Side-chain replacements in a nanobody modelled against a Paenibacillus methionine sulfoxide reductase

The target is peptide-methionine (S)-S-oxide reductase from Paenibacillus, possibly a single domain of it: MIDIQVYNPKWAEQFEQIKHILTKQLQELMLHIEHVGSTSIVEQIAKPILDIVVVIPSRQQLPEVITALSLLGYHYRGDLGVEGREAFGRIDDYVPWQPDQQVWMNQHLYVCAQDNLELHRHLTFRNYLRQHLDEVIAYGQLKQQIIKQTEDREQYTILKTDFVEGILAKANRSSF

The starting nanobody, numbered sequentially along its chain, is: EVQLVESGGGLVQAGGSLRLSCVASGIIVEESTLAWYRQPPGNERDWVATIIDDRLFYADSVKGRFTVSRDNAKNTLYLQMNSLEPEDTATYYCWDNNNFIWGQGTLVTVSS

Predicted complex (target, then binder):
Amino acid sequence: MIDIQVYNPKWAEQFEQIKHILTKQLQELMLHIEHVGSTSIVEQIAKPILDIVVVIPSRQQLPEVITALSLLGYHYRGDLGVEGREAFGRIDDYVPWQPDQQVWMNQHLYVCAQDNLELHRHLTFRNYLRQHLDEVIAYGQLKQQIIKQTEDREQYTILKTDFVEGILAKANRSSF
Amino acid sequence: EVQLVESGGGLVQAGGSLRLSCVASGIIVEESTLAWYRQPPGNERDWVATIIDDRLFYADSVKGRFTVSRDNAKNTLYLQMNSLEPEDTATYYCWDNNNFIWGQGTLVTVSS
Repeated sequence: MIDIQVYNPKWAEQFEQIKHILTKQLQELMLHIEHVGSTSIVEQIAKPILDIVVVIPSRQQLPEVITALSLLGYHYRGDLGVEGREAFGRIDDYVPWQPDQQVWMNQHLYVCAQDNLELHRHLTFRNYLRQHLDEVIAYGQLKQQIIKQTEDREQYTILKTDFVEGILAKANRSSF
Repeated sequence: EVQLVESGGGLVQAGGSLRLSCVASGIIVEESTLAWYRQPPGNERDWVATIIDDRLFYADSVKGRFTVSRDNAKNTLYLQMNSLEPEDTATYYCWDNNNFIWGQGTLVTVSS
């Protein structure tokens, strides 16, 4: 069952709380932390899952980052077939662990070196949609239409992929 | 248009020093996340150093020998390279994290 919700400002608020925790834990290992994906785009309907990317200077930092994240309850899963985008799972719903044992939203946590091309694609897509409400509305309508029209998982993936590639193409032309 | 132009490369003997420059246009160096990378002959591009805000990051292989700095009036990023070794031989590139833009590079050759 695909659970798509209207944009909730608490998504950004929870992201900022998690970012603060990650920043304290990672300190000099990371450059910055990005909220990407649909929950990072105001007015975008989305599954309530935070897509979080920790950006590091290079893969040289990755072993220490894996260790530091494990102390917060994240476990390393490898790149899962997306080169240079290192994925992390959560041991439980309290991750990142804090003394008050707060339950957090579902998360996809990734670590990327600053020159990673998939990171660039995530940021380009997010930044374009943040400035183009018409595309935010169109993407939301597409998601709703796909859910209503087909049970084919491959077709769902294909239809979303074409929209994403279209946005990236538009963003590259708008650089002028 | 964002452009990064490296200069200052050349031939130097081991133990020597060089300062590389990266002159930027289309961005404000003071406000940008910028990095140095290098590509040794026949090898992949390796990260050297990054500057973000007032924080400096260095690859282990260059710590204590290389220093990154900025001249905001000249909109220029520098890489001061001291105690150079033959393994430092590479083409050095300036990288703009914000726009995903590379410079064209400047060759550094360290002779033994």

All structures and binding outcomes described here are computed predictions, and none has been measured.

(1) R55Y with N97S is predicted to bind far worse than the starting design, which remains the template. Binder R55, in CDR2, originally hydrogen-bonds to the backbone of target M30 and L31, and N97, in CDR3, to target Q114. The mutant cannot be placed reliably on the target, so the contacts do not show which replacement is responsible.

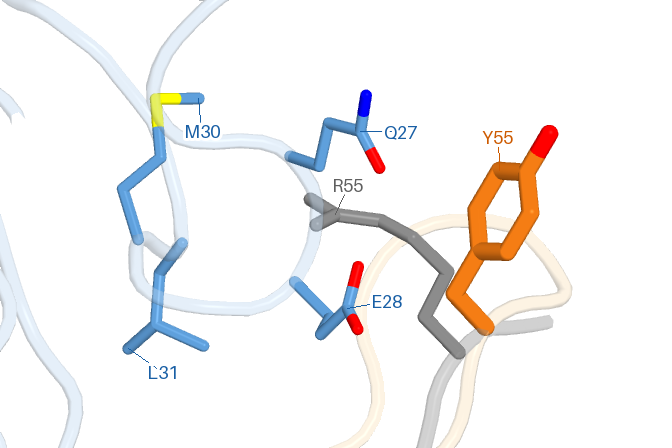
R55Y near target Q27, E28, M30 and L31, with the old side chain gray, the new one orange and target residues blue. These views use one predicted model apiece and draw its polar contacts as dashes; only those that persist from model to model count as bonds in the text.

(2) N99Y with F100L, both in CDR3, is predicted to weaken binding, and the template is retained. Position 99 stays peripheral. Leucine at 100 keeps the phenylalanine's contact with target H120 but loses D115, perhaps because it offers less surface than a ring. CDR2 also loses contacts with target M30 and L31.

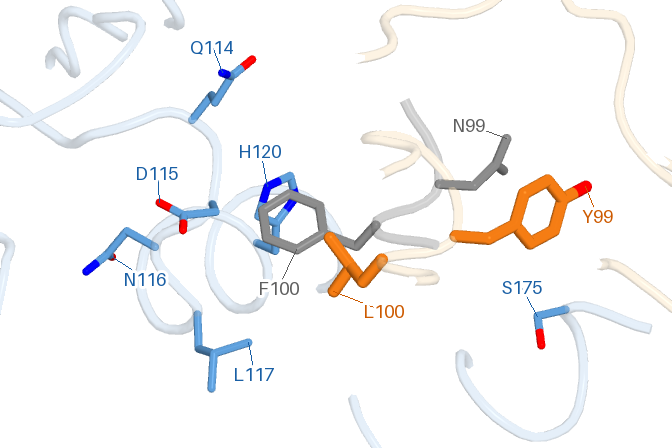
F100L and N99Y near target D115, H120 and S175.

(3) With N97S alone, predicted affinity is higher, and this mutant becomes the template. The asparagine's hydrogen bond to target Q114 disappears and serine makes no consistent contact, so the contacts do not explain the gain. The result points to R55Y as the liability in mutant 1.

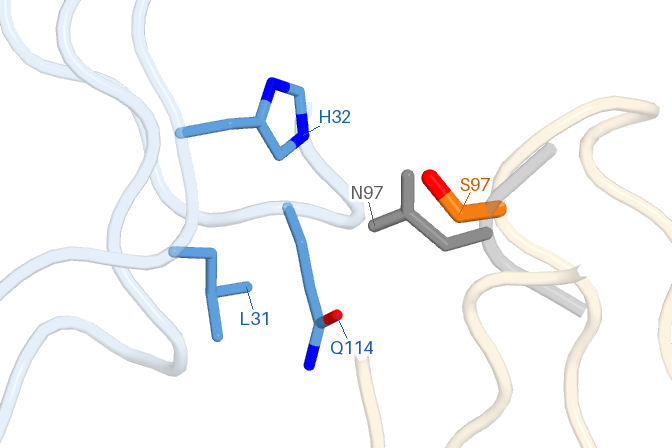
N97S near target L31, H32 and Q114.

(4) F57Y with S97Y is predicted to bind far worse and is set aside. In the template, the CDR2 ring of F57 lies against target E28, M30, L31 and P57, while S97 has no stable partner. The mutant has no dependable binding geometry, and neither tyrosine can be blamed individually.

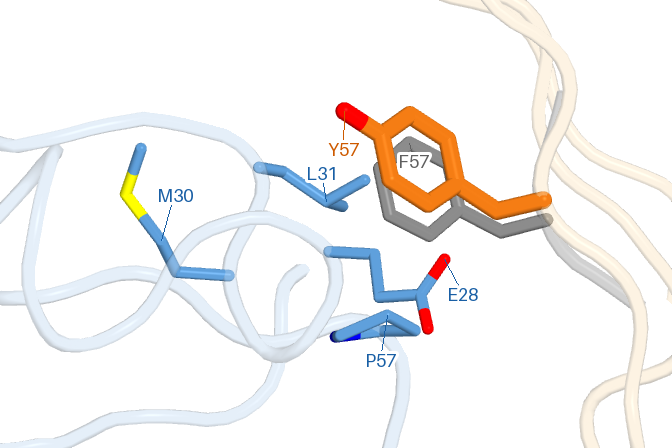
F57Y near target E28, M30, L31 and P57.

(5) For Y58H, A59L and F100Y together, predicted affinity is far lower, and the template stands. Binder Y58 and A59, in CDR2, only graze target Q60, whereas F100 rests against target D115, N116, L117 and H120. The new hydroxyl might fit poorly there, but the mutant's placement is too uncertain to tell.

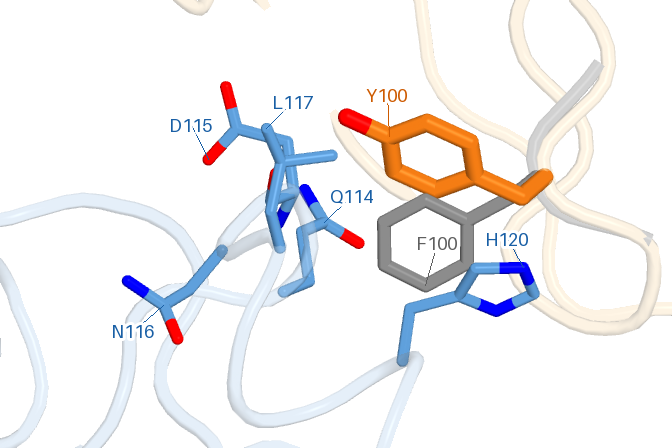
F100Y laid onto the template's pose, near target D115, N116, L117 and H120.

(6) F57M is predicted to weaken binding and is not kept. Methionine still reaches target P57 but gives up E28, M30 and L31. Since this replacement is made alone, it suggests that a broad, rigid ring spans the patch better than a narrow, flexible chain.

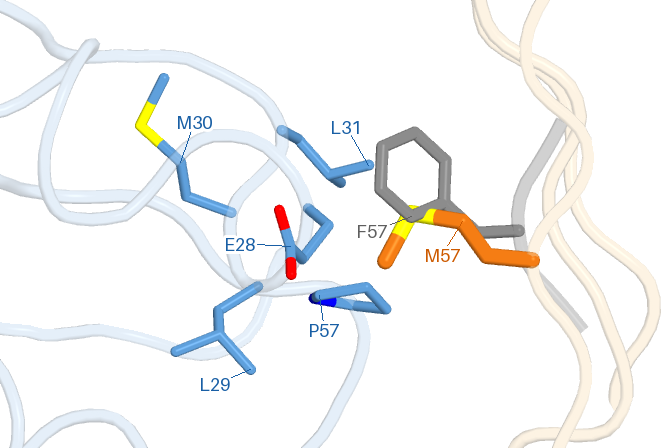
F57M near target E28, M30, L31 and P57.

(7) A35P, Y58H and W95Q give a mutant predicted to bind far worse, leaving the template unchanged. In CDR3, glutamine removes the indole that covers target Q114 and D115. In CDR1, proline replaces an alanine at the edge of target Q114 and could disturb the nanobody's strand. No reliable complex emerges to separate these effects from that of Y58H.

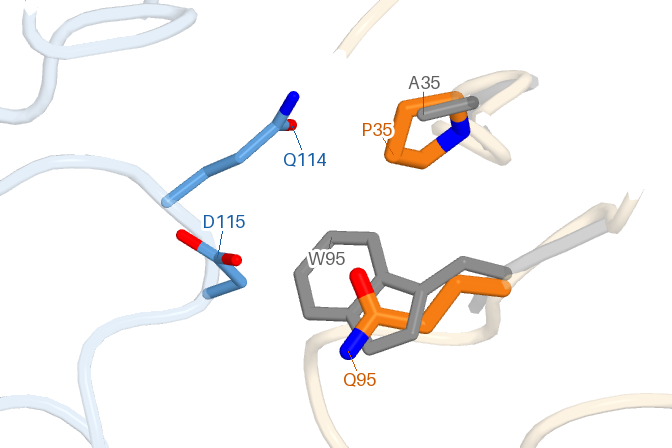
W95Q and A35P laid onto the template's pose, near target Q114 and D115.

(8) Predicted affinity is lower for Y58W with F100Q, so neither is carried forward. Tryptophan, like tyrosine, only brushes target Q60. Glutamine at 100 retains target H120 but loses D115, N116 and L117, a plausible cause of the decline. Elsewhere, binder R55 gains a hydrogen bond to the backbone of target Q27, and F57 loses target E28.

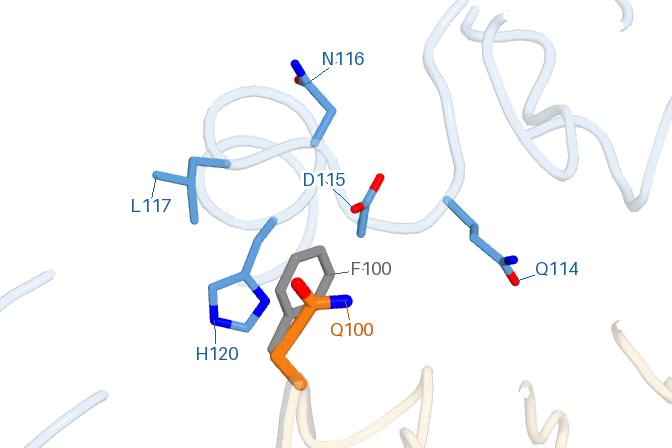
F100Q near target D115, N116, L117 and H120.

(9) I52K with F57Y, both in CDR2, is predicted to strengthen binding, and the pair enters the template. Lysine preserves the isoleucine's contact with target L31. Tyrosine keeps target L31 and P57, no longer lies against E28, and adds a hydrogen bond to the M30 backbone. Binder T33, W47 and R55 gain contacts with target L31, Q60 and E28, respectively, while Y37 loses its hydrogen bond to target Q114. The gain cannot be assigned to either replacement alone.

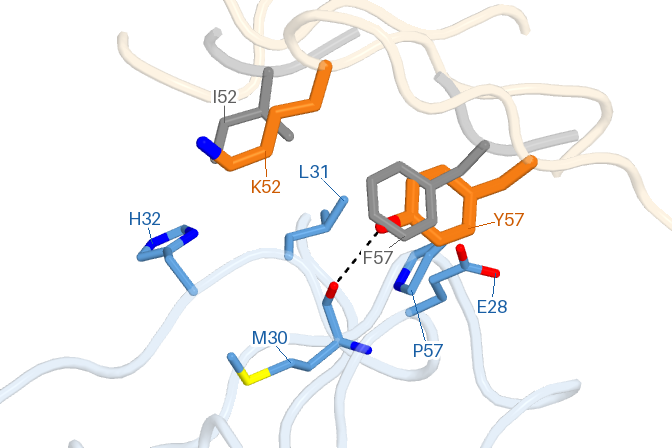
F57Y and I52K near target E28, M30, L31, H32 and P57.

(10) S97L leaves predicted affinity about the same, and serine stays. In the current template, S97 hydrogen-bonds to target Q114. Leucine gives up that bond but lies against target H32 and Q114, so the added nonpolar contact may roughly offset the polar loss.

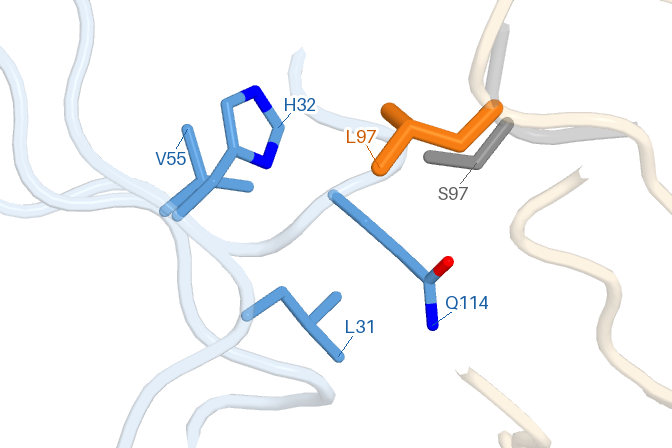
S97L near target L31, H32, V55 and Q114.

(11) K52L is predicted to bind far worse, and lysine is retained. Leucine still meets target L31, but the nanobody shifts, and binder T33, W47 and R55 lose the contacts gained in mutant 9. Lysine's long, unbranched chain may let the nanobody sit in a way that branched leucine does not, although the role of its charge is unclear.

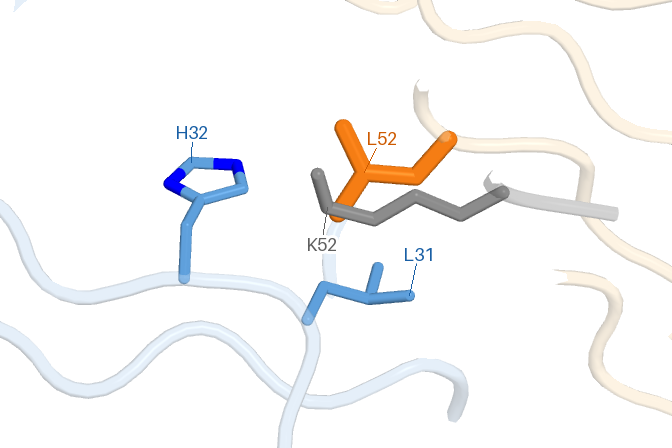
K52L near target L31 and H32.

(12) Y58L, S97L and F100H together are predicted to weaken binding greatly and are dropped. In the template, the backbone of Y58 hydrogen-bonds to target Q60, and F100 lies against target Q114, D115, L119 and H120. The mutant has no trustworthy pose. Because S97L is neutral alone, suspicion falls on Y58L or the smaller, more polar ring at 100.

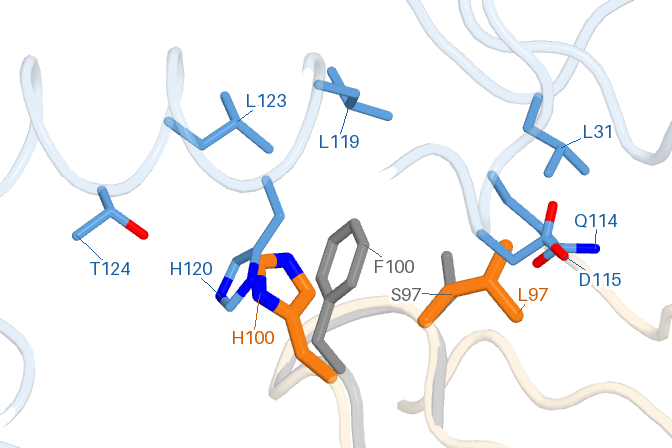
F100H and S97L laid onto the template's pose, near target Q114, D115, L119 and H120.

(13) With K52L and Y57F, predicted affinity is lower, and the template holds. Leucine keeps target L31, and phenylalanine keeps L31 and P57 but cannot hydrogen-bond to the M30 backbone. Binder T33 and R55 again lose target L31 and E28, and S97 loses its bond to target Q114. The decline is milder than with K52L alone, so the hydroxyl's value may depend on the residue at 52.

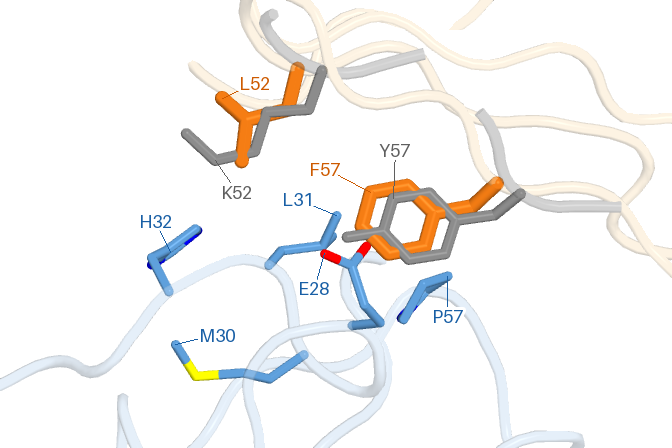
Y57F and K52L near target M30, L31 and P57.

(14) The combination of V29L, A35N and S97Y is predicted to bind better and becomes the template. Binder position 29, in CDR1, has no consistent contact before or after. N35 forms a hydrogen bond to target Q114, which alanine only skims. Y97 exchanges serine's bond to Q114 for one to target E34, and its ring fits against target H32, V55, Q114 and L123. Binder T33 and K52 also engage target H32. Both N35 and Y97 plausibly contribute, and the contrast with mutant 4 suggests that Y97 depends on its surroundings.

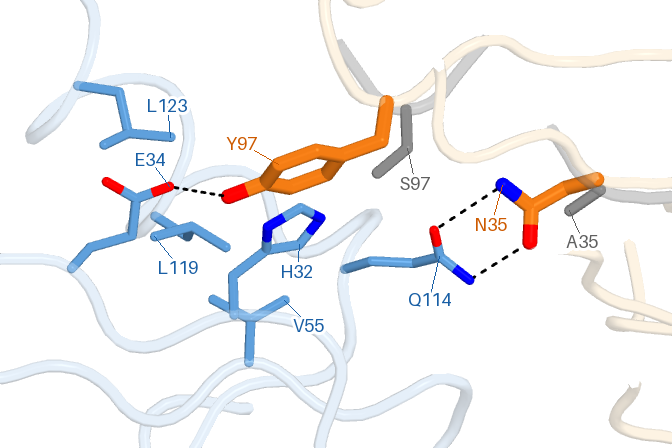
S97Y and A35N near target H32, E34, V55, Q114 and L123.

(15) R55K, A59V and F100D give a far lower predicted affinity and are not adopted. Lysine forms a salt bridge with target E28 but loses the arginine's hydrogen bonds to the backbone of target Q27 and M30. Valine, like alanine, is marginal to target Q60. Aspartate keeps target H120 but loses D115, possibly through repulsion between like charges.

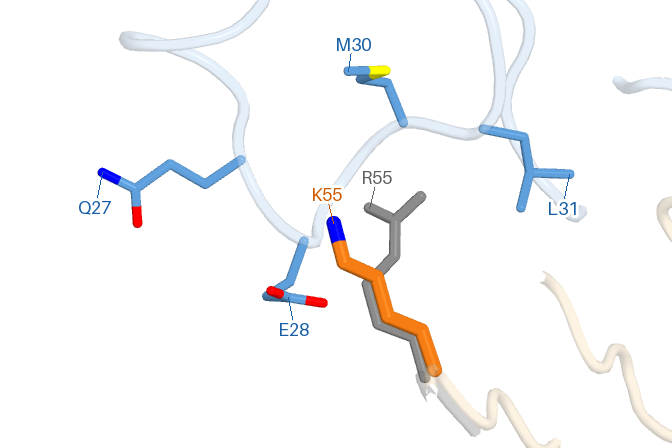
R55K near target Q27, E28, M30 and L31.

(16) R55Y alone is predicted to bind about as well as the template, which keeps its arginine. Tyrosine maintains contact with target E28 but loses the backbone hydrogen bonds, while binder K52 gains one to the backbone of target L31 and F100 reaches target L117. Unlike mutant 1, this more developed interface appears able to spare the arginine.

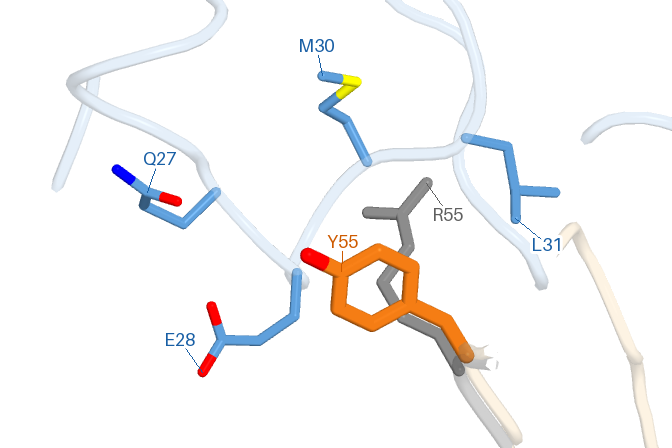
R55Y near target Q27, E28, M30 and L31.

The best design is mutant 14, which carries V29L, A35N, I52K, F57Y and N97Y relative to the start. It is predicted to bind far better than the starting nanobody, with a confidently modelled interface. Its sequence is: EVQLVESGGGLVQAGGSLRLSCVASGIILEESTLNWYRQPPGNERDWVATIKDDRLYYADSVKGRFTVSRDNAKNTLYLQMNSLEPEDTATYYCWDYNNFIWGQGTLVTVSS

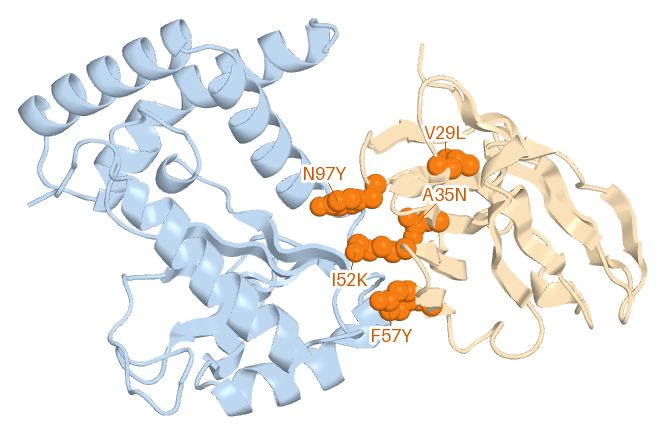
The whole final complex, with the target pale blue, the binder pale orange and side chains that differ from the start shown as orange spheres.

The predictions favor a binder that covers two neighboring target patches with aromatic rings supported by hydrogen bonds. At target E28 to H32 and P57, they favor a ring at binder position 57 and lysine at 52, best in the pairing K52 and Y57. Binder T33 and T50 help enclose target L31, and framework W47 covers target P57, S58 and Q60. Position 55 accepts arginine or, in the final context, tyrosine.

Around target Q114, D115 and H120, the predictions favor keeping binder Y37, W95 and F100, with N35 and T50 as hydrogen-bond partners for Q114. Position 97 accepts varied side chains, and tyrosine, introduced alongside N35, reaches target E34, V55 and L123.

The replacements to avoid are leucine at binder position 52 and methionine at 57, each predicted to weaken binding alone. Every mutant that replaces Y58, W95 or F100 also has lower predicted affinity, although each carries other changes, so the case for preserving those rings is less direct.